Engineer: The target is the DUF4158 domain-containing protein from the Bacillus cereus group.

Target sequence: MKKNWTEDELLENFILVDIERKLIGNKTGASRLGFTVLLKYFQYEARFPVEKNDIPKTVVEYIAKQLNLSSDLFDQYRWGSEERNYTYHRKQIRDFFSLKSLLIQKESAWNNG

Starting binder: QLSKSTLFRIVRENIERVAPDSKELREALDEFEKSGGTSESSKNEFIRILNKYLREGKIPPGNRVFLIALVEKISQ

Analyst: All structures and outcomes here come from computed predictions, with no affinity measured.

Engineer: The first design is P61V+G62P, at the start of the binder's helix 4. P61 rests on target F97, while G62 only grazes target Q43 and F97. What happens?

Analyst: The pair is predicted to be beneficial and becomes the running best. V61 keeps target F97 and adds S101, and P62 settles against target F42, Q43, A46 and F97. Binder V65 trades target F96 for K100. Proline suits a helix's first turn, and its ring probably covers nonpolar surface that glycine leaves bare, though either substitution could supply the gain.

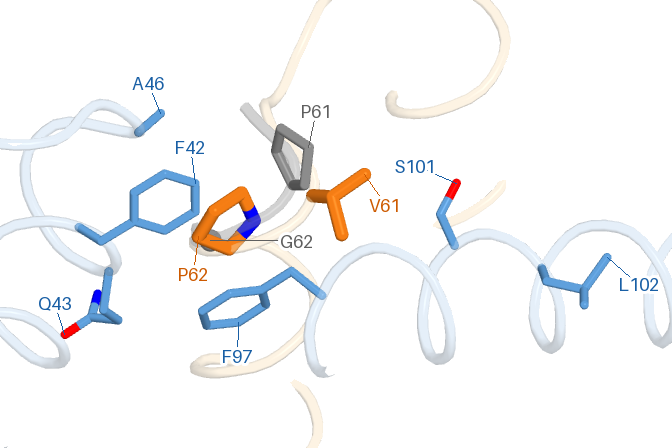
P61V+G62P, with old side chains in gray, new ones in orange, and target F42, Q43, A46, F97 and S101 in blue. The close-ups each come from a single predicted structure, whose polar contacts are dashed; a bond that most other predictions lack is treated as absent in the text.

Engineer: What about R9G+N51S? In the binder's helix 1, R9 forms a salt bridge with target E12, and in helix 3, N51 brushes target I104.

Analyst: It underperforms the running best in silico and is dropped. Neither new residue holds a steady contact. Losing the charge pair is a plausible cost, and glycine may also loosen the helix.

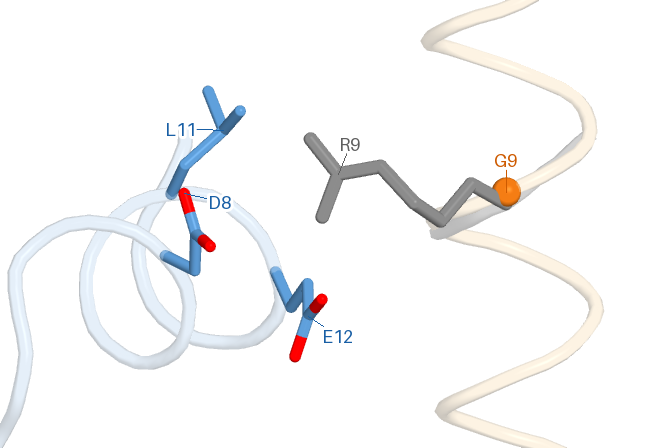
R9G beside target D8, L11 and E12.

Engineer: Binder E13 lies against the like-charged target E12, and binder L54 against target I104. How does E13I+L54Q fare?

Analyst: It is predicted to be neutral, so the running best stands. I13 still meets target E12, while Q54 only skims target S101 and I104. Binder I10 loses target L11, and binder R17 its hydrogen bond to target N13. These losses may offset any relief from repulsion.

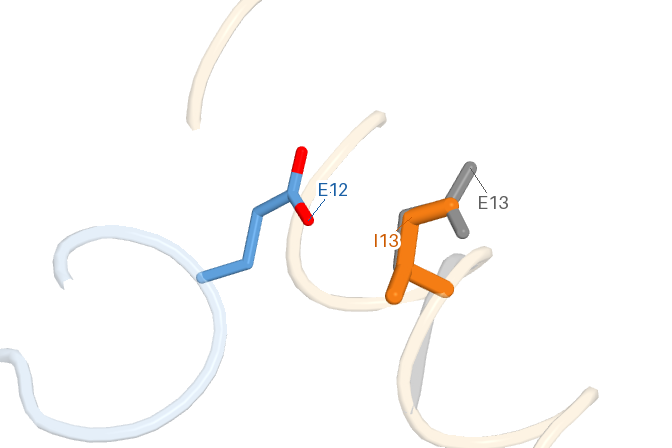
E13I next to target E12.

Engineer: In helix 4, binder F66 sits on target I15, V17 and Q43, and binder K73 just reaches target D18. What does F66A+K73R do?

Analyst: It gives a far poorer predicted binder and is discarded. No reliable bound arrangement emerges, so there are no new contacts to read. Alanine presumably cannot fill the space of the aromatic ring.

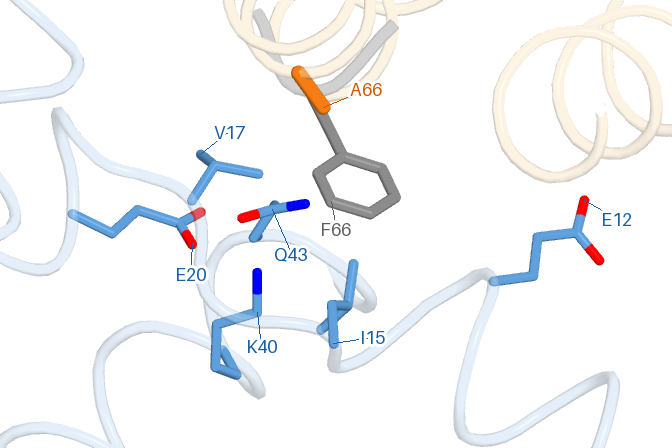
F66A with target I15, V17, Q43 and their neighbors.

Engineer: And V65A+F66M? That changes the same ring along with binder V65, which leans on target F97 and K100.

Analyst: The combination is predicted to be strongly deleterious, with no dependable placement on the target. Shrinking one nonpolar side chain and making its neighbor flexible may undermine the packing of helix 4.

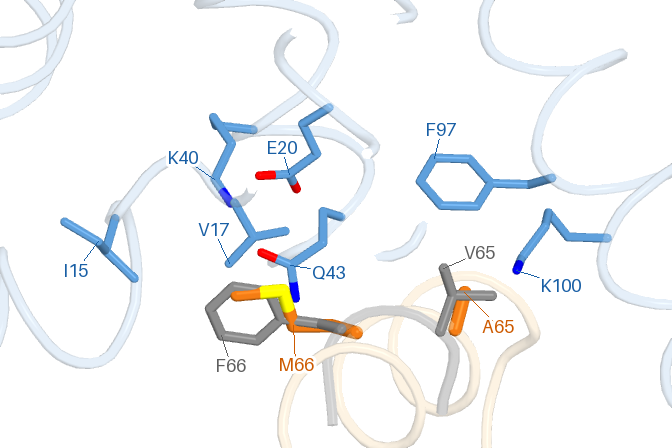
V65A+F66M among target I15, V17, Q43, F97 and K100.

Engineer: L2M+F66M pairs that methionine with a substitution at binder L2, a loop residue touching target I15 and L11. How does it compare?

Analyst: In silico, it underperforms the running best by a wide margin. M2 retains only target I15, M66 keeps target V17 and Q43 but loses I15, and binder A69 comes off target V17. Methionine seems a poor stand-in for the flat ring, although F66M never appears alone.

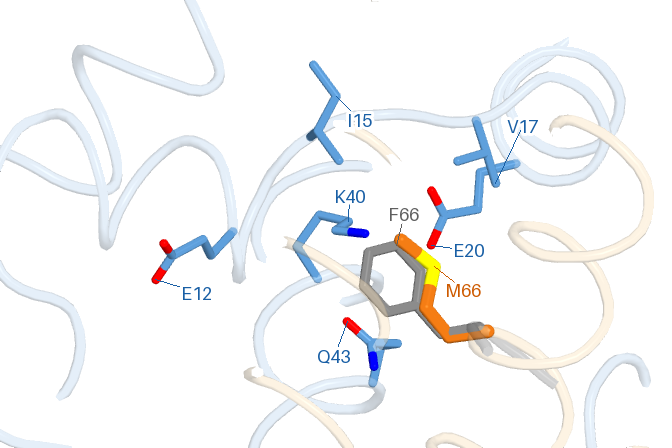
F66M near target I15, V17 and Q43.

Engineer: Next is P62W+L70I. Binder P62 contacts target F42, Q43, A46 and F97, and binder L70 contacts target V17.

Analyst: This is a much poorer predicted binder, and neither substitution stays. Both positions keep their partners, and binder I10 loses target L11, which hardly explains so large a drop. Tryptophan may be too bulky, or isoleucine's branching near the backbone may suit the helix less well.

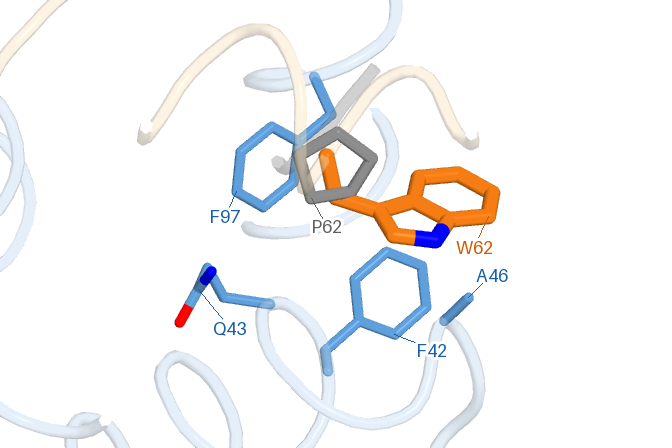
P62W against target F42, Q43, A46 and F97.

Engineer: What of L70Q+K73H, where the binder's leucine covers target V17 and its lysine lightly meets target D18?

Analyst: It underperforms heavily in silico, and the binder's position becomes uncertain. A polar amide is probably a poor partner for the target's valine, though the histidine may contribute.

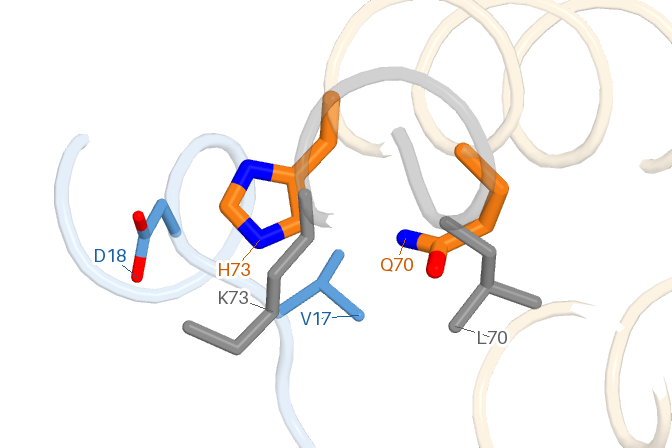
L70Q+K73H alongside target V17 and D18.

Engineer: Binder I10 nestles against target L11 and E12, and binder F66 against target I15, V17 and Q43. What follows from I10M+F66K?

Analyst: The predicted effect is severely deleterious, and no convincing complex forms. Lysine would bring a charge onto the target's nonpolar I15 and V17, a likely penalty that cannot be separated from I10M.

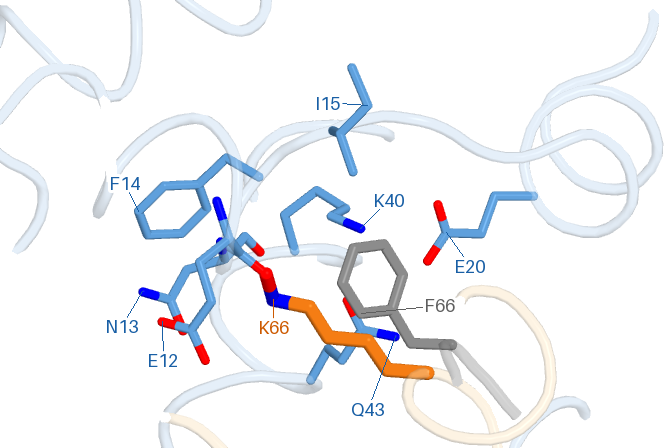
F66K with target E12, I15, E20, K40 and Q43.

Engineer: V61T+P62M returns to the start of helix 4. Binder V61 touches target F97 and S101, and binder P62 the target patch around F42 and A46.

Analyst: That design is a far poorer predicted binder, so valine and proline remain. T61 leaves target F97 and lies on K100 and S101, M62 keeps proline's partners, and binder V65 regains target F96. Lost nonpolar contact at 61 or lost rigidity at 62 could be responsible.

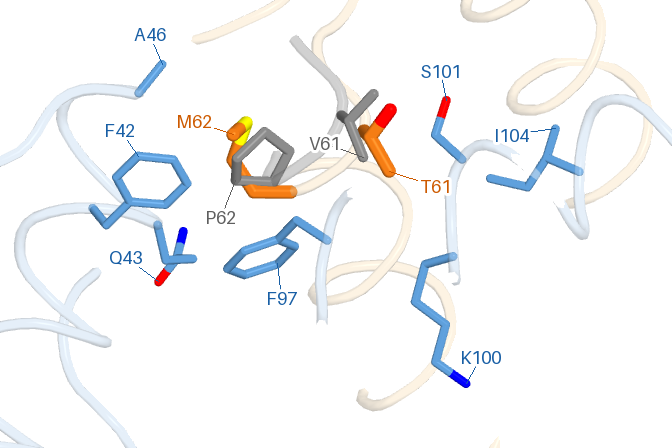
V61T+P62M facing target F42, Q43, A46, F97, K100 and S101.

Engineer: How about R17K+V65I? Binder R17 hydrogen-bonds to target N13 and lies along Y44, while binder V65 meets target F97 and K100.

Analyst: It markedly underperforms in silico. K17 and I65 preserve all those contacts, which leaves the result unexplained. Even conservative substitutions can be costly here, perhaps because exact shape matters.

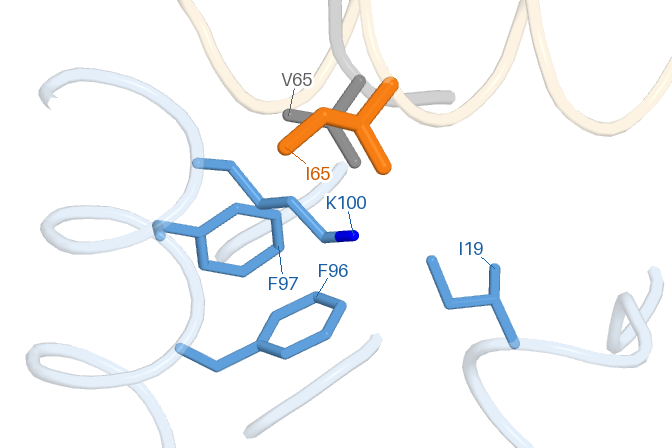
V65I amid target I19, F96, F97 and K100.

Engineer: R17K+A69V changes the same arginine, plus binder A69, which sits against target V17 and I19. What is predicted?

Analyst: A strongly deleterious effect. K17 keeps target Y44 but loses the bond to N13, and V69 retains alanine's partners. Binder L2 and I10 lose target L11, and binder V61 loses target S101. Valine may wedge the surfaces apart, but R17K, shared with the previous design, could account for both drops.

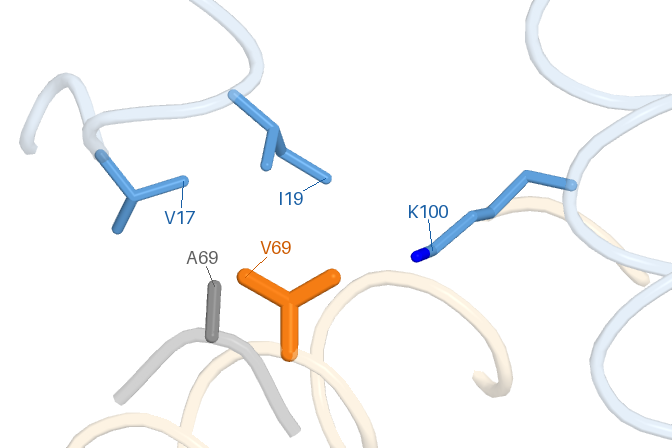
A69V beside target V17, I19 and K100.

Engineer: Consider N63L+F66Y. Binder N63 has glancing contact with target Q43 and Y44, and binder F66 covers target I15, V17 and Q43.

Analyst: It is a much poorer predicted binder than the running best. Y66 keeps those partners and adds a hydrogen bond to the backbone of target E12. L63 grazes target Q43, and binder L2 loses target L11. The bond may not repay the cost of taking a hydroxyl out of water, or N63L may do the harm.

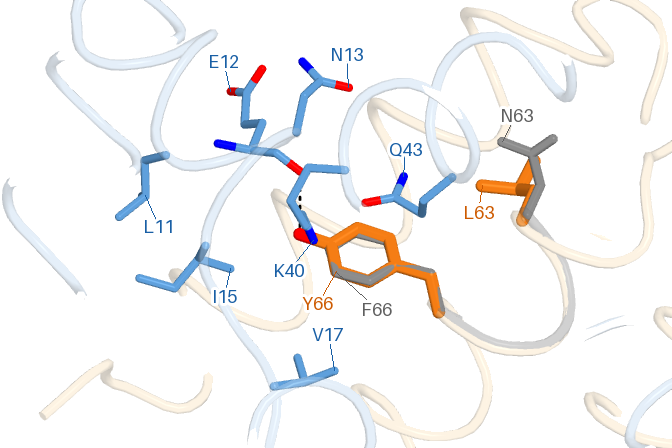
N63L+F66Y with target E12, I15, V17, Q43 and nearby residues.

Engineer: What about R9E+N63Q, at the binder's salt bridge to target E12 and its light contact with target Q43 and Y44?

Analyst: In silico it underperforms badly. Q63 gains a hydrogen bond to the backbone of target Q43, but E9 now places a negative charge near target E12. Turning attraction into repulsion is a likely cause, consistent with the smaller drop for the design containing R9G.

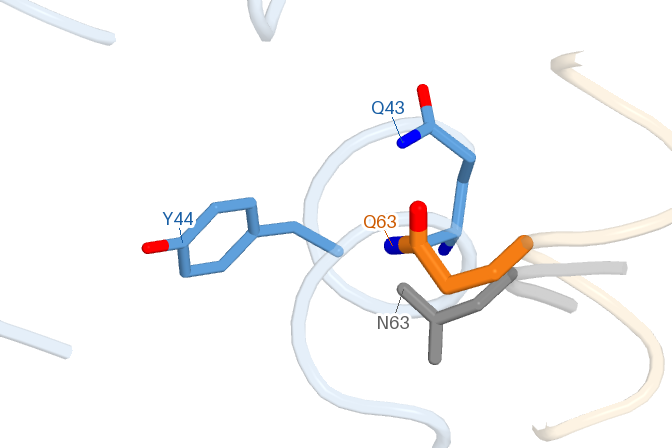
N63Q next to target Q43 and Y44.

Engineer: Binder R17 engages target N13 and Y44, and binder R64, in helix 4, lies on target I104. How does R17I+R64P do?

Analyst: The pair is predicted to be highly deleterious, leaving no trustworthy bound structure. Isoleucine cannot make arginine's side-chain hydrogen bonds, and a proline farther into the helix than position 62 may distort it.

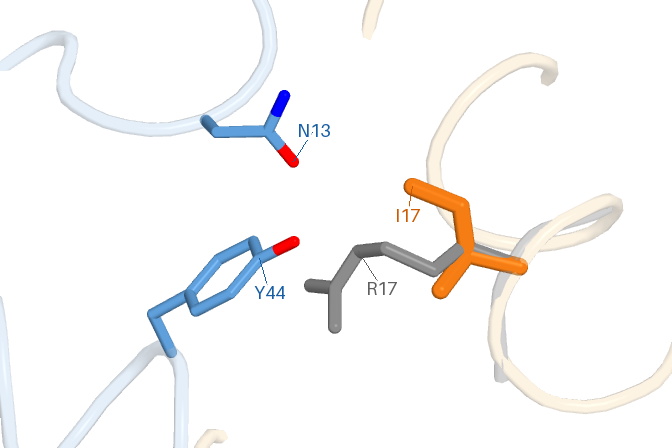
R17I laid onto the earlier design's pose, with target N13 and Y44.

Engineer: And R64Q+K73E? The binder's arginine rests on target I104, and its lysine skims target D18.

Analyst: This outperforms the running best in silico, and both substitutions carry forward. Q64 lies against target S101 and hydrogen-bonds to it. E73 touches target V17 and bonds to the backbone of D18. Binder N51 gains a hydrogen bond to target S108, and binder V65 reaches target S101. Binder F66 exchanges target I15 for E20, while binder A69 loses target V17. The new polar contacts may seat the binder better, but neither substitution can be credited alone.

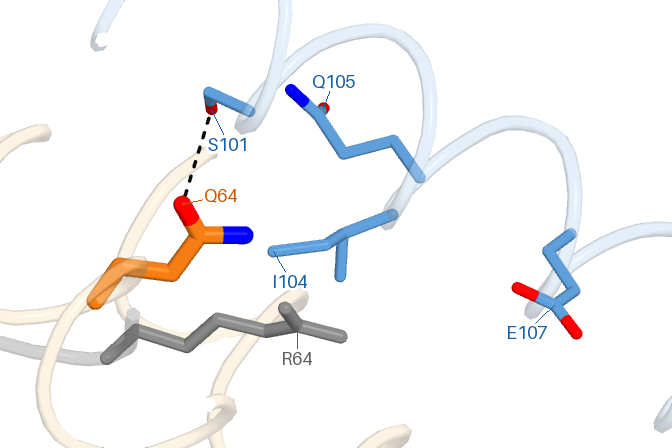
R64Q among target S101, I104, Q105 and E107.

Engineer: On that background, what does T6S+I68V do? Binder T6 brushes target L11, and binder I68 contacts target I104.

Analyst: The prediction is neutral, and the pair is not kept. S6 has no stable contact, while V68 still reaches target I104. Binder N51 and Q64 pick up target Q105 and I104 respectively, and binder I10 loses target L11. Both substituted positions appear to tolerate trimming.

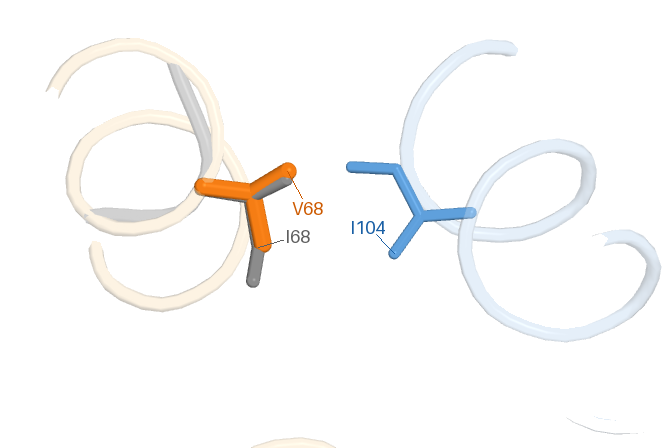
I68V against target I104.

Engineer: In R55E+E73A, binder R55 only just meets target Q105, whereas binder E73 has its contacts with target V17 and D18. What is the result?

Analyst: It is predicted to be neutral, leaving the running best unchanged. E55 stays marginal, and A73 makes no steady contact. Binder Q64 gains target I104, binder A69 regains target V17, and binder F66 loses target E20. The glutamate's contacts at 73 therefore look dispensable.

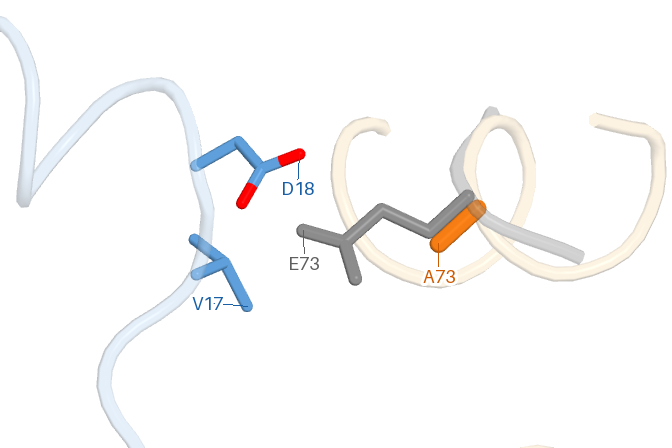
E73A near target V17 and D18.

Engineer: How about L2Q+I10Y? Binder L2 lies on target L11 and I15, and binder I10 on target L11 and E12.

Analyst: It makes a far poorer predicted binder and is dropped. Q2 keeps only target I15, which Y10 adds to its partners. Farther away, helix 3 contacts rearrange, and binder N51 and Q64 lose their hydrogen bonds to target S108 and S101. The larger ring may shift the binder, or glutamine may cover the nonpolar patch poorly.

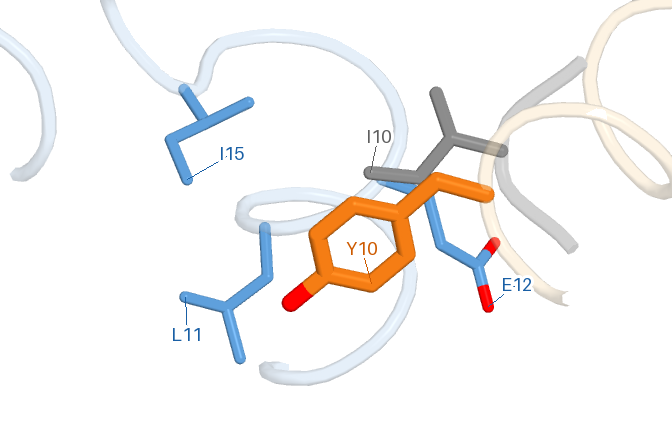
I10Y with target L11, E12 and I15.

Engineer: Which design is best overall?

Analyst: The one carrying P61V+G62P+R64Q+K73E, a far better predicted binder than the start, with a confidently modelled interface.

Final sequence: QLSKSTLFRIVRENIERVAPDSKELREALDEFEKSGGTSESSKNEFIRILNKYLREGKIPVPNQVFLIALVEEISQ

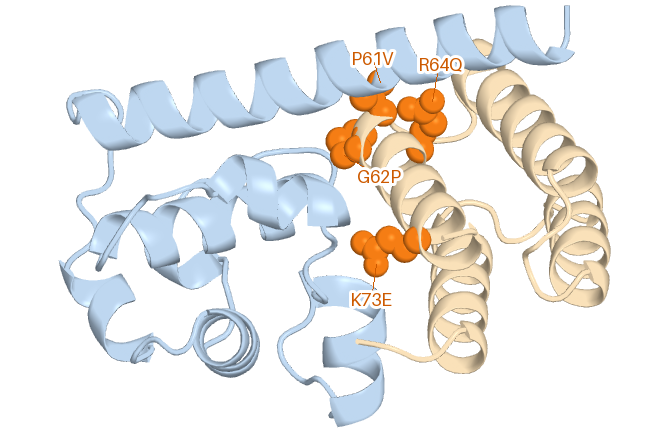
The whole final complex, with the target in pale blue, the binder in pale orange, and side chains that differ from the start as orange spheres.

Engineer: What does this target want from a binder?

Analyst: The predictions favor a closely fitted, mostly nonpolar face on helix 4, although paired substitutions make each position's role an inference. Binder V61, P62 and V65 supply compact side chains around target F97. Binder F66, A69 and L70 supply a phenyl ring, a small residue and a leucine around target V17 and I19. Glutamine at binder position 64 offers a hydrogen bond to target S101.

Toward the binder's N-terminus, they favor aliphatic L2 and I10 over target L11, arginine at 9 opposite target E12, and arginine at 17 by target N13 and Y44. Binder positions 6, 13, 54, 55, 68 and 73 appear more forgiving.

They disfavor replacing binder F66, since every design that does so falls far behind. Other things to avoid in the binder are bulk at 62, a polar residue at 70, proline at 64, and removing or reversing the charge at 9. An added hydrogen bond does not by itself ensure a better predicted binder.